# Side-chain substitutions in a minibinder against a GNAT family N-acetyltransferase

The binder covers a surface of aromatic and aliphatic side chains, largely on helices, bordered by strands and loops bearing acidic groups. The surface belongs to a GNAT family N-acetyltransferase from the Terrabacteria group.

Target sequence: MTRFDLSAQSGEITIRPLSAADYEVWFTGFENRGPSQNPYDDGRMDMSICSPEWFEGLVAKHQEFALADKQYIFGVFNESGEHLGMLDVVTLERGSFQWCEIGYLIHNQFWRRGYAYHALQALLKLLDTELNFHRVEAHVSDGNEPSMGLLKKLGFTYEGVRKNFIYEGDAWVDKHIYSLNLNEREPN

Starting binder, 67 residues in three helices: EKKLTKKEVKKYIKAFLLLQRGGSSISVDEVQEFVEEEFDIDDDDDDEVDITLEELQKAFFKFIDER

Co-folded model of the target and the binder:
């Protein structure tokens, strides 16, 4: 069985899958988060629930989903080897669509340093060149202006709102759809 | 080994989804319903449930596998 090991860089940022050896830096990244700074930031986490053994299970699941083309999860690392956050890619439909949805998280102690921008730039390269996606969507919560601004800076186009699209926070909520079409290649 | 409250189960499921990054399409309620069926839990706000953290972690991964 082949291991999923795609990696990319942009600026000082490297994105790559987690491995079991990443436990300490991954734990530290989450442990050092400050309080929530806005409604779209989860803030602090209780890391006492995350043993090394549980983390090995997490890593194994990430590998399983990537090898199945269901989902791709990357850690975000700087030159010092700190875990800055994570990216995820969900395959929505292959075939004539080559379509995915993305999400990202940078730990709030690392905000306003350009890390999200570079992490997403590196991701878009992998989605285009290695994972053969054409269409990338980001689904942004109403009022999340920082995320919308970042996506515009990355070249995403605003396409509109899906009303009451997903159940979250005890309500059906709207999602704003941003898209980027990576290439003009024919689907397989 | 400590048994969990229903409130702790919901809180830890939220944490697991964030840490697994299972995508925006998985709700806490879906996982909680699966766990309640797996352990035959009645909907009672005050009771401890017969689940430890280790059992909850295992059930979470089982939900992800079967999805």
């Amino acid at each position: 069985m082949t291991r999923f090991d795609l990696s990319a860089q942009s600026g000082e940022i490297t994105i790559r899958p987690l491995s079991a050896a990443d436990y300490e830096v991954w734990f530290t990244g989450f442990e050092n988060r400050g309080p929530s700074q806005n409604p779209y930031d989860d803030g602090r986490m209780d890391m006492s629930i995350c043993s090394p053994e549980w983390f090995e299970g997490l890593v194994a699941k990430h590998q399983e989903f990537a090898l199945a083309d269901k989902q791709y999860i990357f850690g975000v690392f700087n030159e010092s080897g700190e875990h800055l956050g994570m990216l995820d890619v969900v395959t929505l439909e292959r075939g004539s669509f080559q379509w995915c949805e993305i999400g990202y998280l940078i730990h709030n102690q690392f905000w306003r340093r350009g890390y999200a921008y570079h992490a997403l730039q590196a991701l878009l390269k992998l989605l285009d060149t290695e994972l053969n996606f054409h269409r990338v969507e980001a689904h942004v919560s109403d009022g999340n202006e920082p995320s919308m601004g970042l996506l515009k800076k990355l070249g995403f186009t605003y396409e509109g709102v899906r009303k009451n699209f997903i159940y979250e926070g005890d309500a059906w909520v709207d999602k704003h759809i941003y898209s980027l079409n990576l290439n003009e290649r024919e689907p397989n | 080994e400590k048994k969990l409250t229903k409130k702790e189960v919901k809180k830890y499921i939220k944490a697991f989804l964030l840490l697994q990054r299972g995508g925006s399409s998985i709700s806490v309620d879906e996982v909680q319903e699966f766990v309640e069926e797996e352990f035959d839990i009645d909907d009672d706000d005050d009771d401890e449930v017969d689940i430890t953290l280790e059992e909850l972690q295992k059930a979470f991964f089982k939900f992800i596998d079967e999805r």

Nothing here is assayed: all structures and effects on binding are computed predictions. Each variant is compared with its parent, the best design so far. Substitutions are always in the binder, and target residues are identified as such.

## 1. Y12Q + Q20P

In helix 1, Tyr12 rests against target Ile49, and Gln20 against target Leu58. Predicted binding after these substitutions is far weaker, and the parent is kept. The variant cannot be placed reliably. Proline, lacking an amide hydrogen, may disturb the helix, while glutamine is a polar partner for isoleucine.

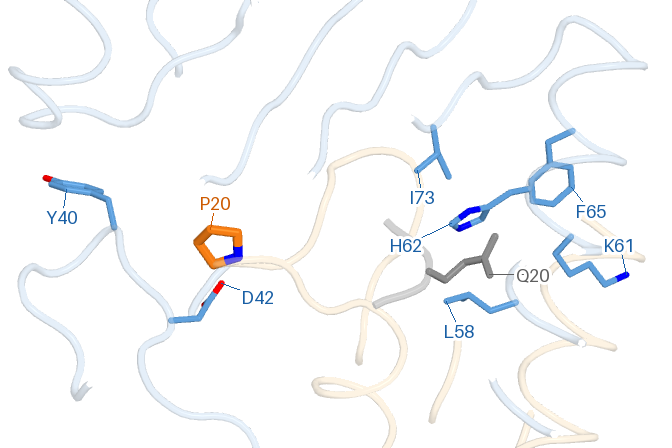
Q20P, laid onto the parent's pose near target Leu58, His62 and Phe65, with the old side chain gray, the new one orange and target residues blue. The close-ups each come from a single predicted structure, whose polar contacts are dashed; the text goes by what most predictions agree on, which may be fewer bonds.

## 2. Y12M + Q20H

The same neighbors of target Ile49 and Leu58 change. If the binder takes on this pair, its engagement will likely be preserved, and the parent stays. Met12 still meets target Ile49. His20 lies against target Leu58 and Phe65, with a backbone-mediated hydrogen bond to target His62. Neither original side chain appears essential.

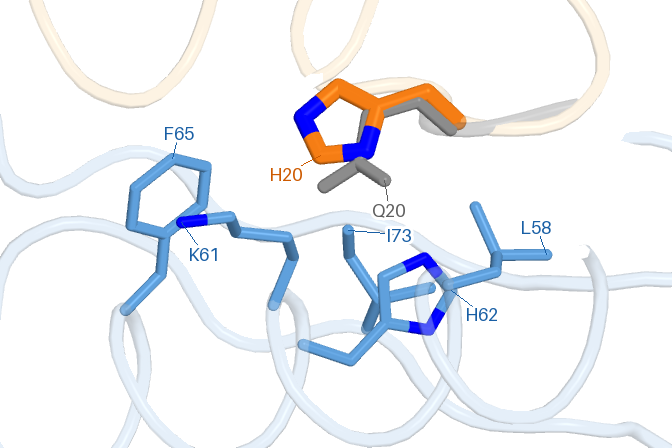
Q20H beside target Leu58, His62 and Phe65.

## 3. S25M + Q57L

Ser25, in a loop, grazes target Ile166. Gln57, in helix 3, lies against target Trp54 and hydrogen-bonds to the backbone of target Ile49. Following these substitutions, the target is predicted to be bound less well, so both are dropped. No dependable pose emerges. Leucine cannot make the side-chain hydrogen bond, although Met25 could share the blame.

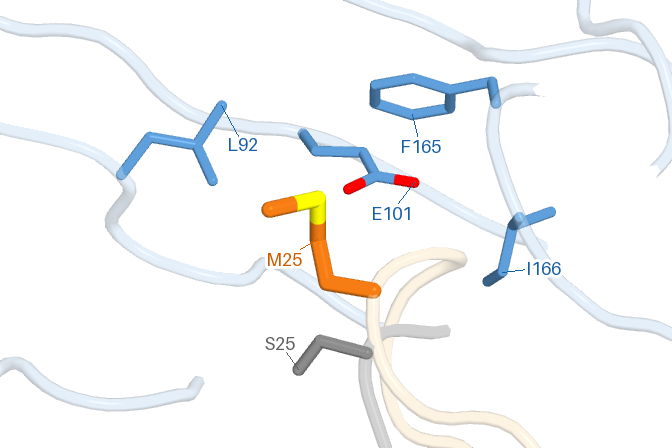
S25M near target Glu101 and Ile166.

## 4. A15V + F16L + L53I

Ala15 brushes target Met45 and Ile49, Phe16 contacts target Ile49 and Trp54, and Leu53 meets target Ile49. Carrying these substitutions, the binder forms a modelled interaction that roughly matches the parent's, and none is retained. Val15 reaches target Met45, Leu16 and Ile53 keep the old partners, and Tyr12 gains a hydrogen bond to target Asp46. This patch seems to accept various nonpolar shapes.

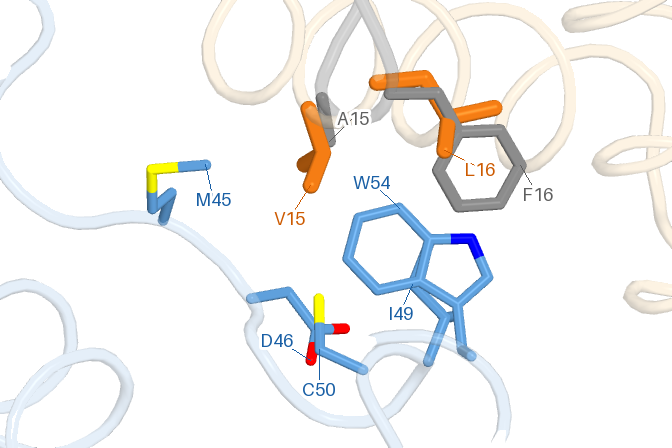
F16L and A15V near target Met45, Ile49 and Trp54.

## 5. L18I + L19V

Leu18 adjoins target Asp42 and Met45, while Leu19 nestles among target Trp26, Phe30, Met45 and Trp54. Computed binding after the exchange is about the same, leaving the parent in place. Ile18 keeps its partners. The shorter Val19 loses target Met45 but retains the aromatic contacts, which may be what matters.

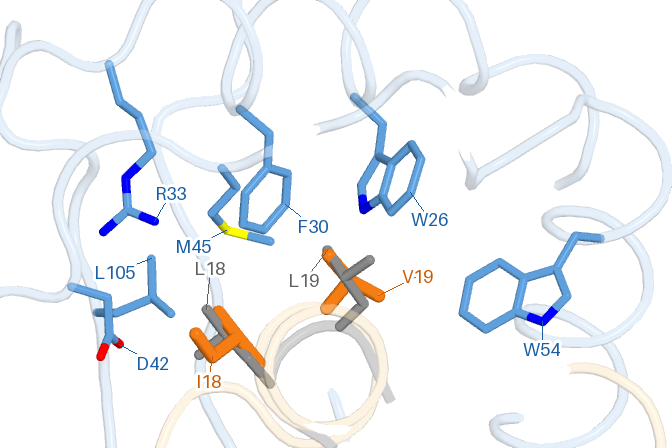
L19V and L18I among target Trp26, Phe30, Asp42, Met45 and Trp54.

## 6. S25R + I64L

Ser25 only skims target Ile166, and Ile64, in helix 3, touches target Phe65. With this pair, engagement is expected to be enhanced, and the variant becomes the parent. Arg25 forms a salt bridge with target Glu101, Leu64 leans on target Lys61, and Phe60 gains contact with target Trp54. A long cation plausibly suits the acidic strand, though the helix 3 packing may also contribute.

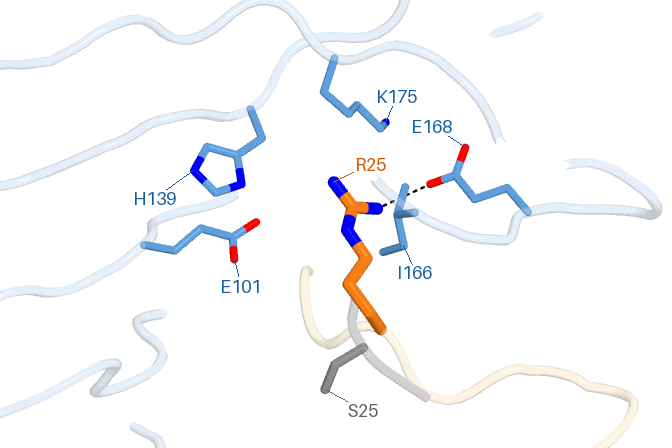
S25R near target Glu101, Ile166 and Glu168.

## 7. R21G + Q57R

Loop residue Arg21 contacts target Met86 and makes a backbone-mediated hydrogen bond to target Gln71. Gln57 engages target Trp54 and the backbone of target Ile49. Following these substitutions, the target is predicted to be bound better, and both carry forward. Arg57 preserves the glutamine's interactions, Gly21 only brushes target Ile73 and Met86, and Leu19 gains target Met47. Glycine may let the loop relax, but the contacts do not clearly explain the gain.

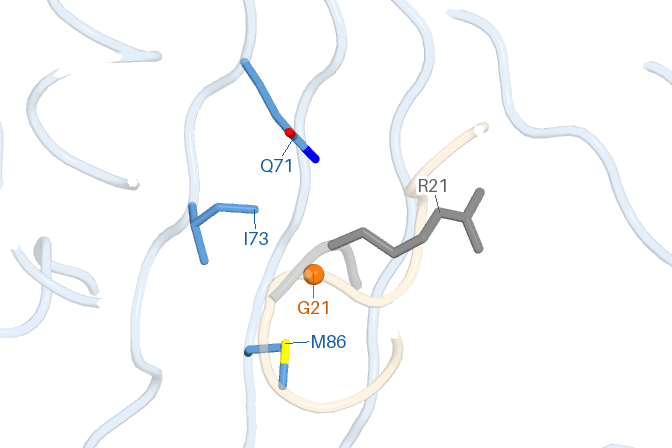
R21G beside target Gln71, Ile73 and Met86.

## 8. D29E + D65L

Asp29, in helix 2, grazes target Tyr167. Asp65, in helix 3, forms a salt bridge with target Lys61, close to the like-charged target Glu64. Carrying these substitutions, the binder forms a far weaker predicted interaction, and the parent stands. Leu65 loses the bridge, while Glu29 meets target Tyr167 but sits near the negative target Asp170. Either electrostatic change could outweigh the new contacts of Leu19 with target Ile49 and Arg25 with target Val90.

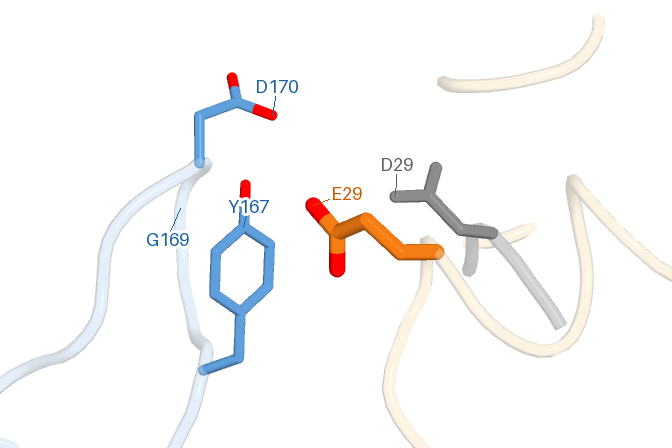
D29E near target Tyr167 and Asp170.

## 9. A15V + R57L

Ala15 lightly contacts target Met45 and Ile49; Arg57 lies along target Trp54 and hydrogen-bonds to the target Ile49 backbone. Modelled binding after these changes is weaker, so they are discarded. Val15 reaches target Ile49, and Leu57 keeps the tryptophan contact but loses the hydrogen bond. Since variant 4 tolerates Val15, that loss is the likelier cause.

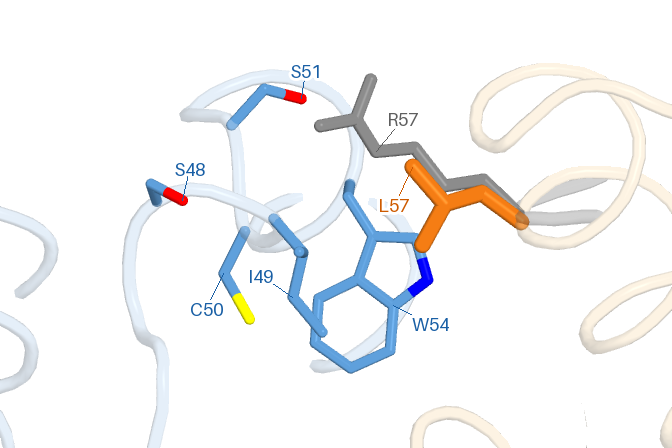
R57L beside target Ile49 and Trp54.

## 10. A15Q + R57L + F61L

Ala15 and Arg57, both beside target Ile49, change along with Phe61, which spans target Trp54, Gly57, Leu58 and Lys61. If the binder takes on all three, its engagement will likely be impaired, and the parent is kept. Gln15 touches target Met45, Leu57 again lacks the hydrogen bond, and Leu61 no longer reaches target Leu58 or Lys61. Leu57 recurs in weaker predictions, so the cost of removing the ring is uncertain.

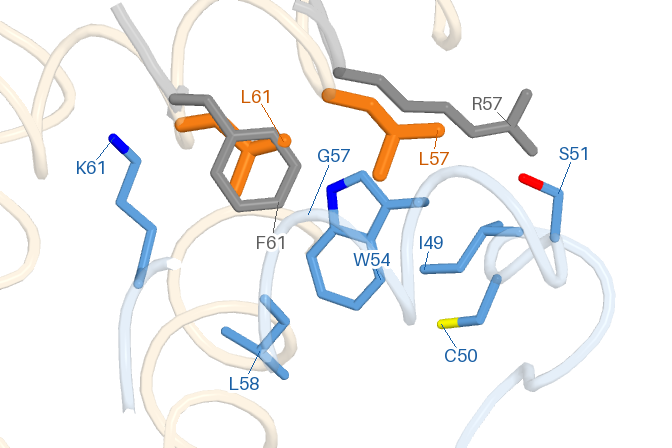
F61L and R57L near target Ile49, Trp54, Leu58 and Lys61.

## 11. K3P + F16L

Lys3, near the N terminus, has no persistent target contact, whereas Phe16 meets target Ile49 and Trp54. Following these substitutions, the target is predicted to be bound about as well, and the parent stays. Pro3 remains uninvolved, Leu16 keeps both partners, and Leu19 gains target Ile49. Position 16 apparently needs no aromatic ring.

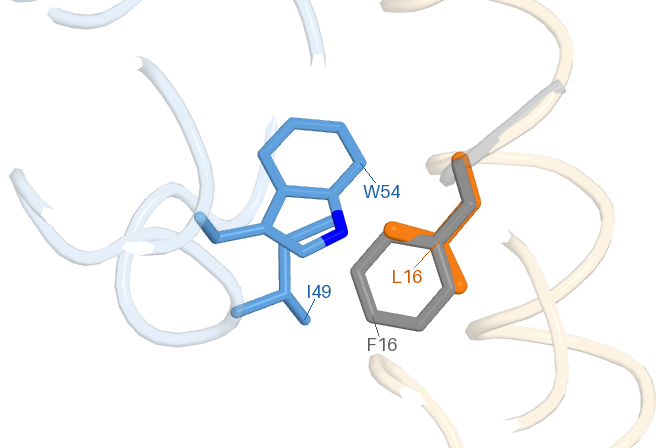
F16L against target Ile49 and Trp54.

## 12. L64K + D65Q

Leu64 rests on target Lys61, with which Asp65 forms its salt bridge. Carrying this pair, the binder forms a far weaker computed interaction, and neither substitution is kept. Lys64 contacts target Phe65, Gln65 scarcely reaches the lysine, and Phe60 loses target Trp54. As in variant 8, a large predicted loss accompanies removal of the bridge, although Asp65 never changes alone.

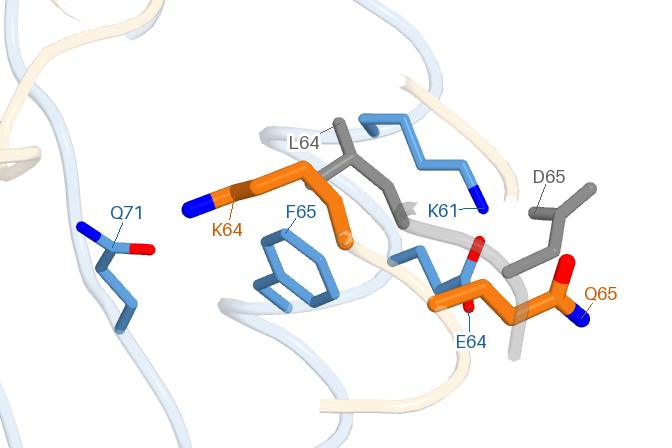
L64K and D65Q near target Lys61, Glu64 and Phe65.

## 13. A15V + L18I + L19V

Ala15 skims target Met45 and Ile49, Leu18 meets target Asp42 and Met45, and Leu19 contacts target Trp26, Phe30, Met45, Met47 and Trp54. Predicted binding after these substitutions is stronger, making this the new parent. Val15 settles against target Met45 and Ile49, Ile18 keeps its partners, Val19 gives up only target Met45, and Phe16 gains target Cys50. Val15 may cover what Val19 vacates. The changes at 18 and 19 are neutral in variant 5, so the gain probably depends on the combination or the altered parent.

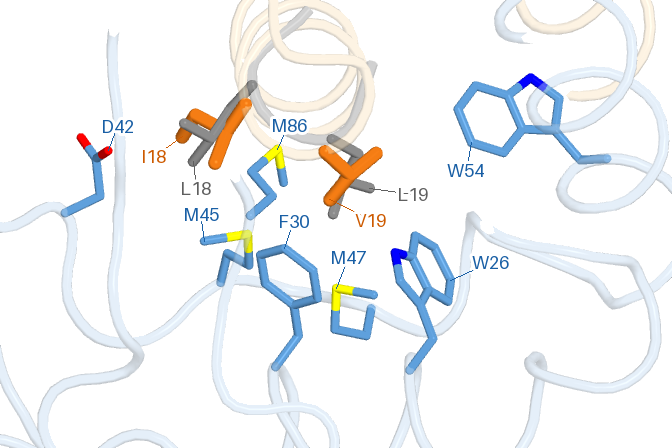
L19V and L18I among target Trp26, Phe30, Met45, Met47 and Trp54.

## 14. F16L + S27P + D29R

Phe16 contacts target Ile49, Cys50 and Trp54, loop residue Ser27 has no lasting partner, and Asp29 sits near target Asp170. With these substitutions, engagement will likely be preserved, and the parent remains. Leu16 loses target Cys50, Pro27 stays uninvolved, and Arg29 lies against target Tyr167. Lys11 gains a salt bridge and Tyr12 a hydrogen bond, both to target Asp46. Gains and losses may cancel.

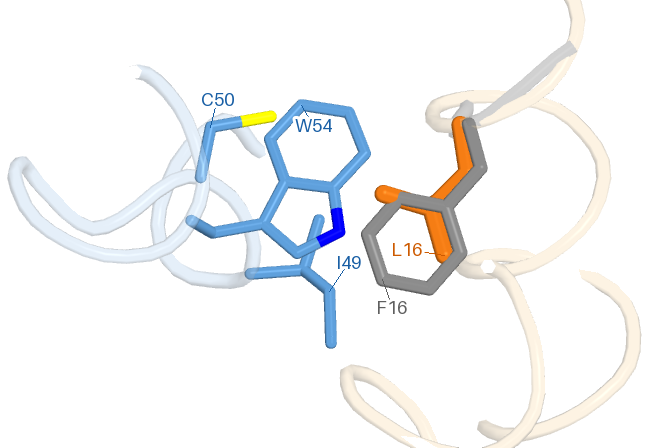
F16L beside target Ile49, Cys50 and Trp54.

## 15. F16L + G22L + D29R

Phe16, against target Ile49, Cys50 and Trp54, and Asp29, near target Asp170, change with Gly22, which grazes target Gln71, Ile73 and Asp88. Following these substitutions, the target is predicted to be bound about equally well, so the parent is kept. Leu22 merely brushes target Phe65 and Gln71, and Arg29 finds no steady partner. The bonds to target Asp46 reappear, perhaps offsetting Leu16's loss of target Cys50 and Val19's loss of target Met47.

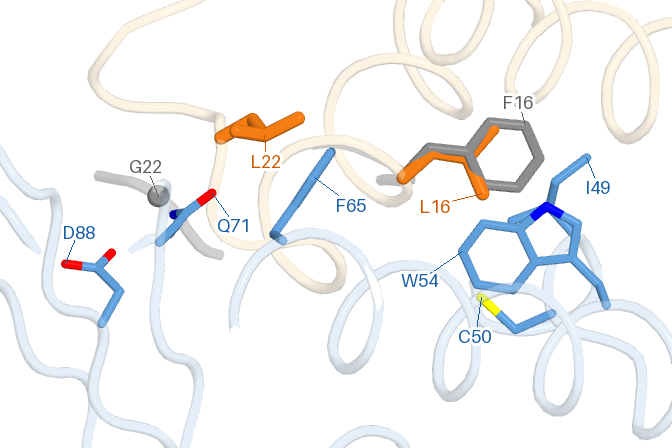
F16L and G22L near target Ile49, Trp54, Phe65 and Gln71.

## The resulting design

Variant 13 is the best overall, carrying A15V + L18I + L19V + R21G + S25R + Q57R + I64L. Its interface is confidently modelled, and its predicted binding is far better than the starting design's.

Final binder: EKKLTKKEVKKYIKVFLIVQGGGSRISVDEVQEFVEEEFDIDDDDDDEVDITLEELRKAFFKFLDER

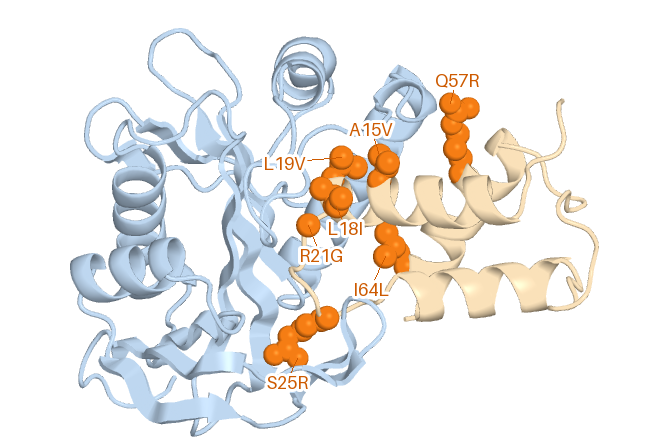
The final complex, with the target pale blue, the binder pale orange and side chains that differ from the start as orange spheres.

## What the target favors

The predictions favor a nonpolar face at binder positions 12, 15, 16, 18, 19 and 53, covering target Trp26, Phe30, Met45, Met47, Ile49 and Trp54. Val15, Ile18 and Val19 work well together, while position 16 accepts phenylalanine or leucine. Phe60, Phe61 and Leu64 extend the cover from target Trp54 to Lys61.

Around this core, the predictions favor specific polar partners: arginine or glutamine at 57 for the target Ile49 backbone, arginine at 25 for target Glu101, and aspartate at 65 for target Lys61. Glycine suits position 21, at least alongside Arg57, and reversing the charge at 29 brings no evident benefit.

Because substitutions are always tested in groups, individual roles remain inferences. The choices to avoid are those found in the weaker predictions, chiefly leucine at 57, an uncharged residue at 65, and proline at 20 paired with glutamine at 12.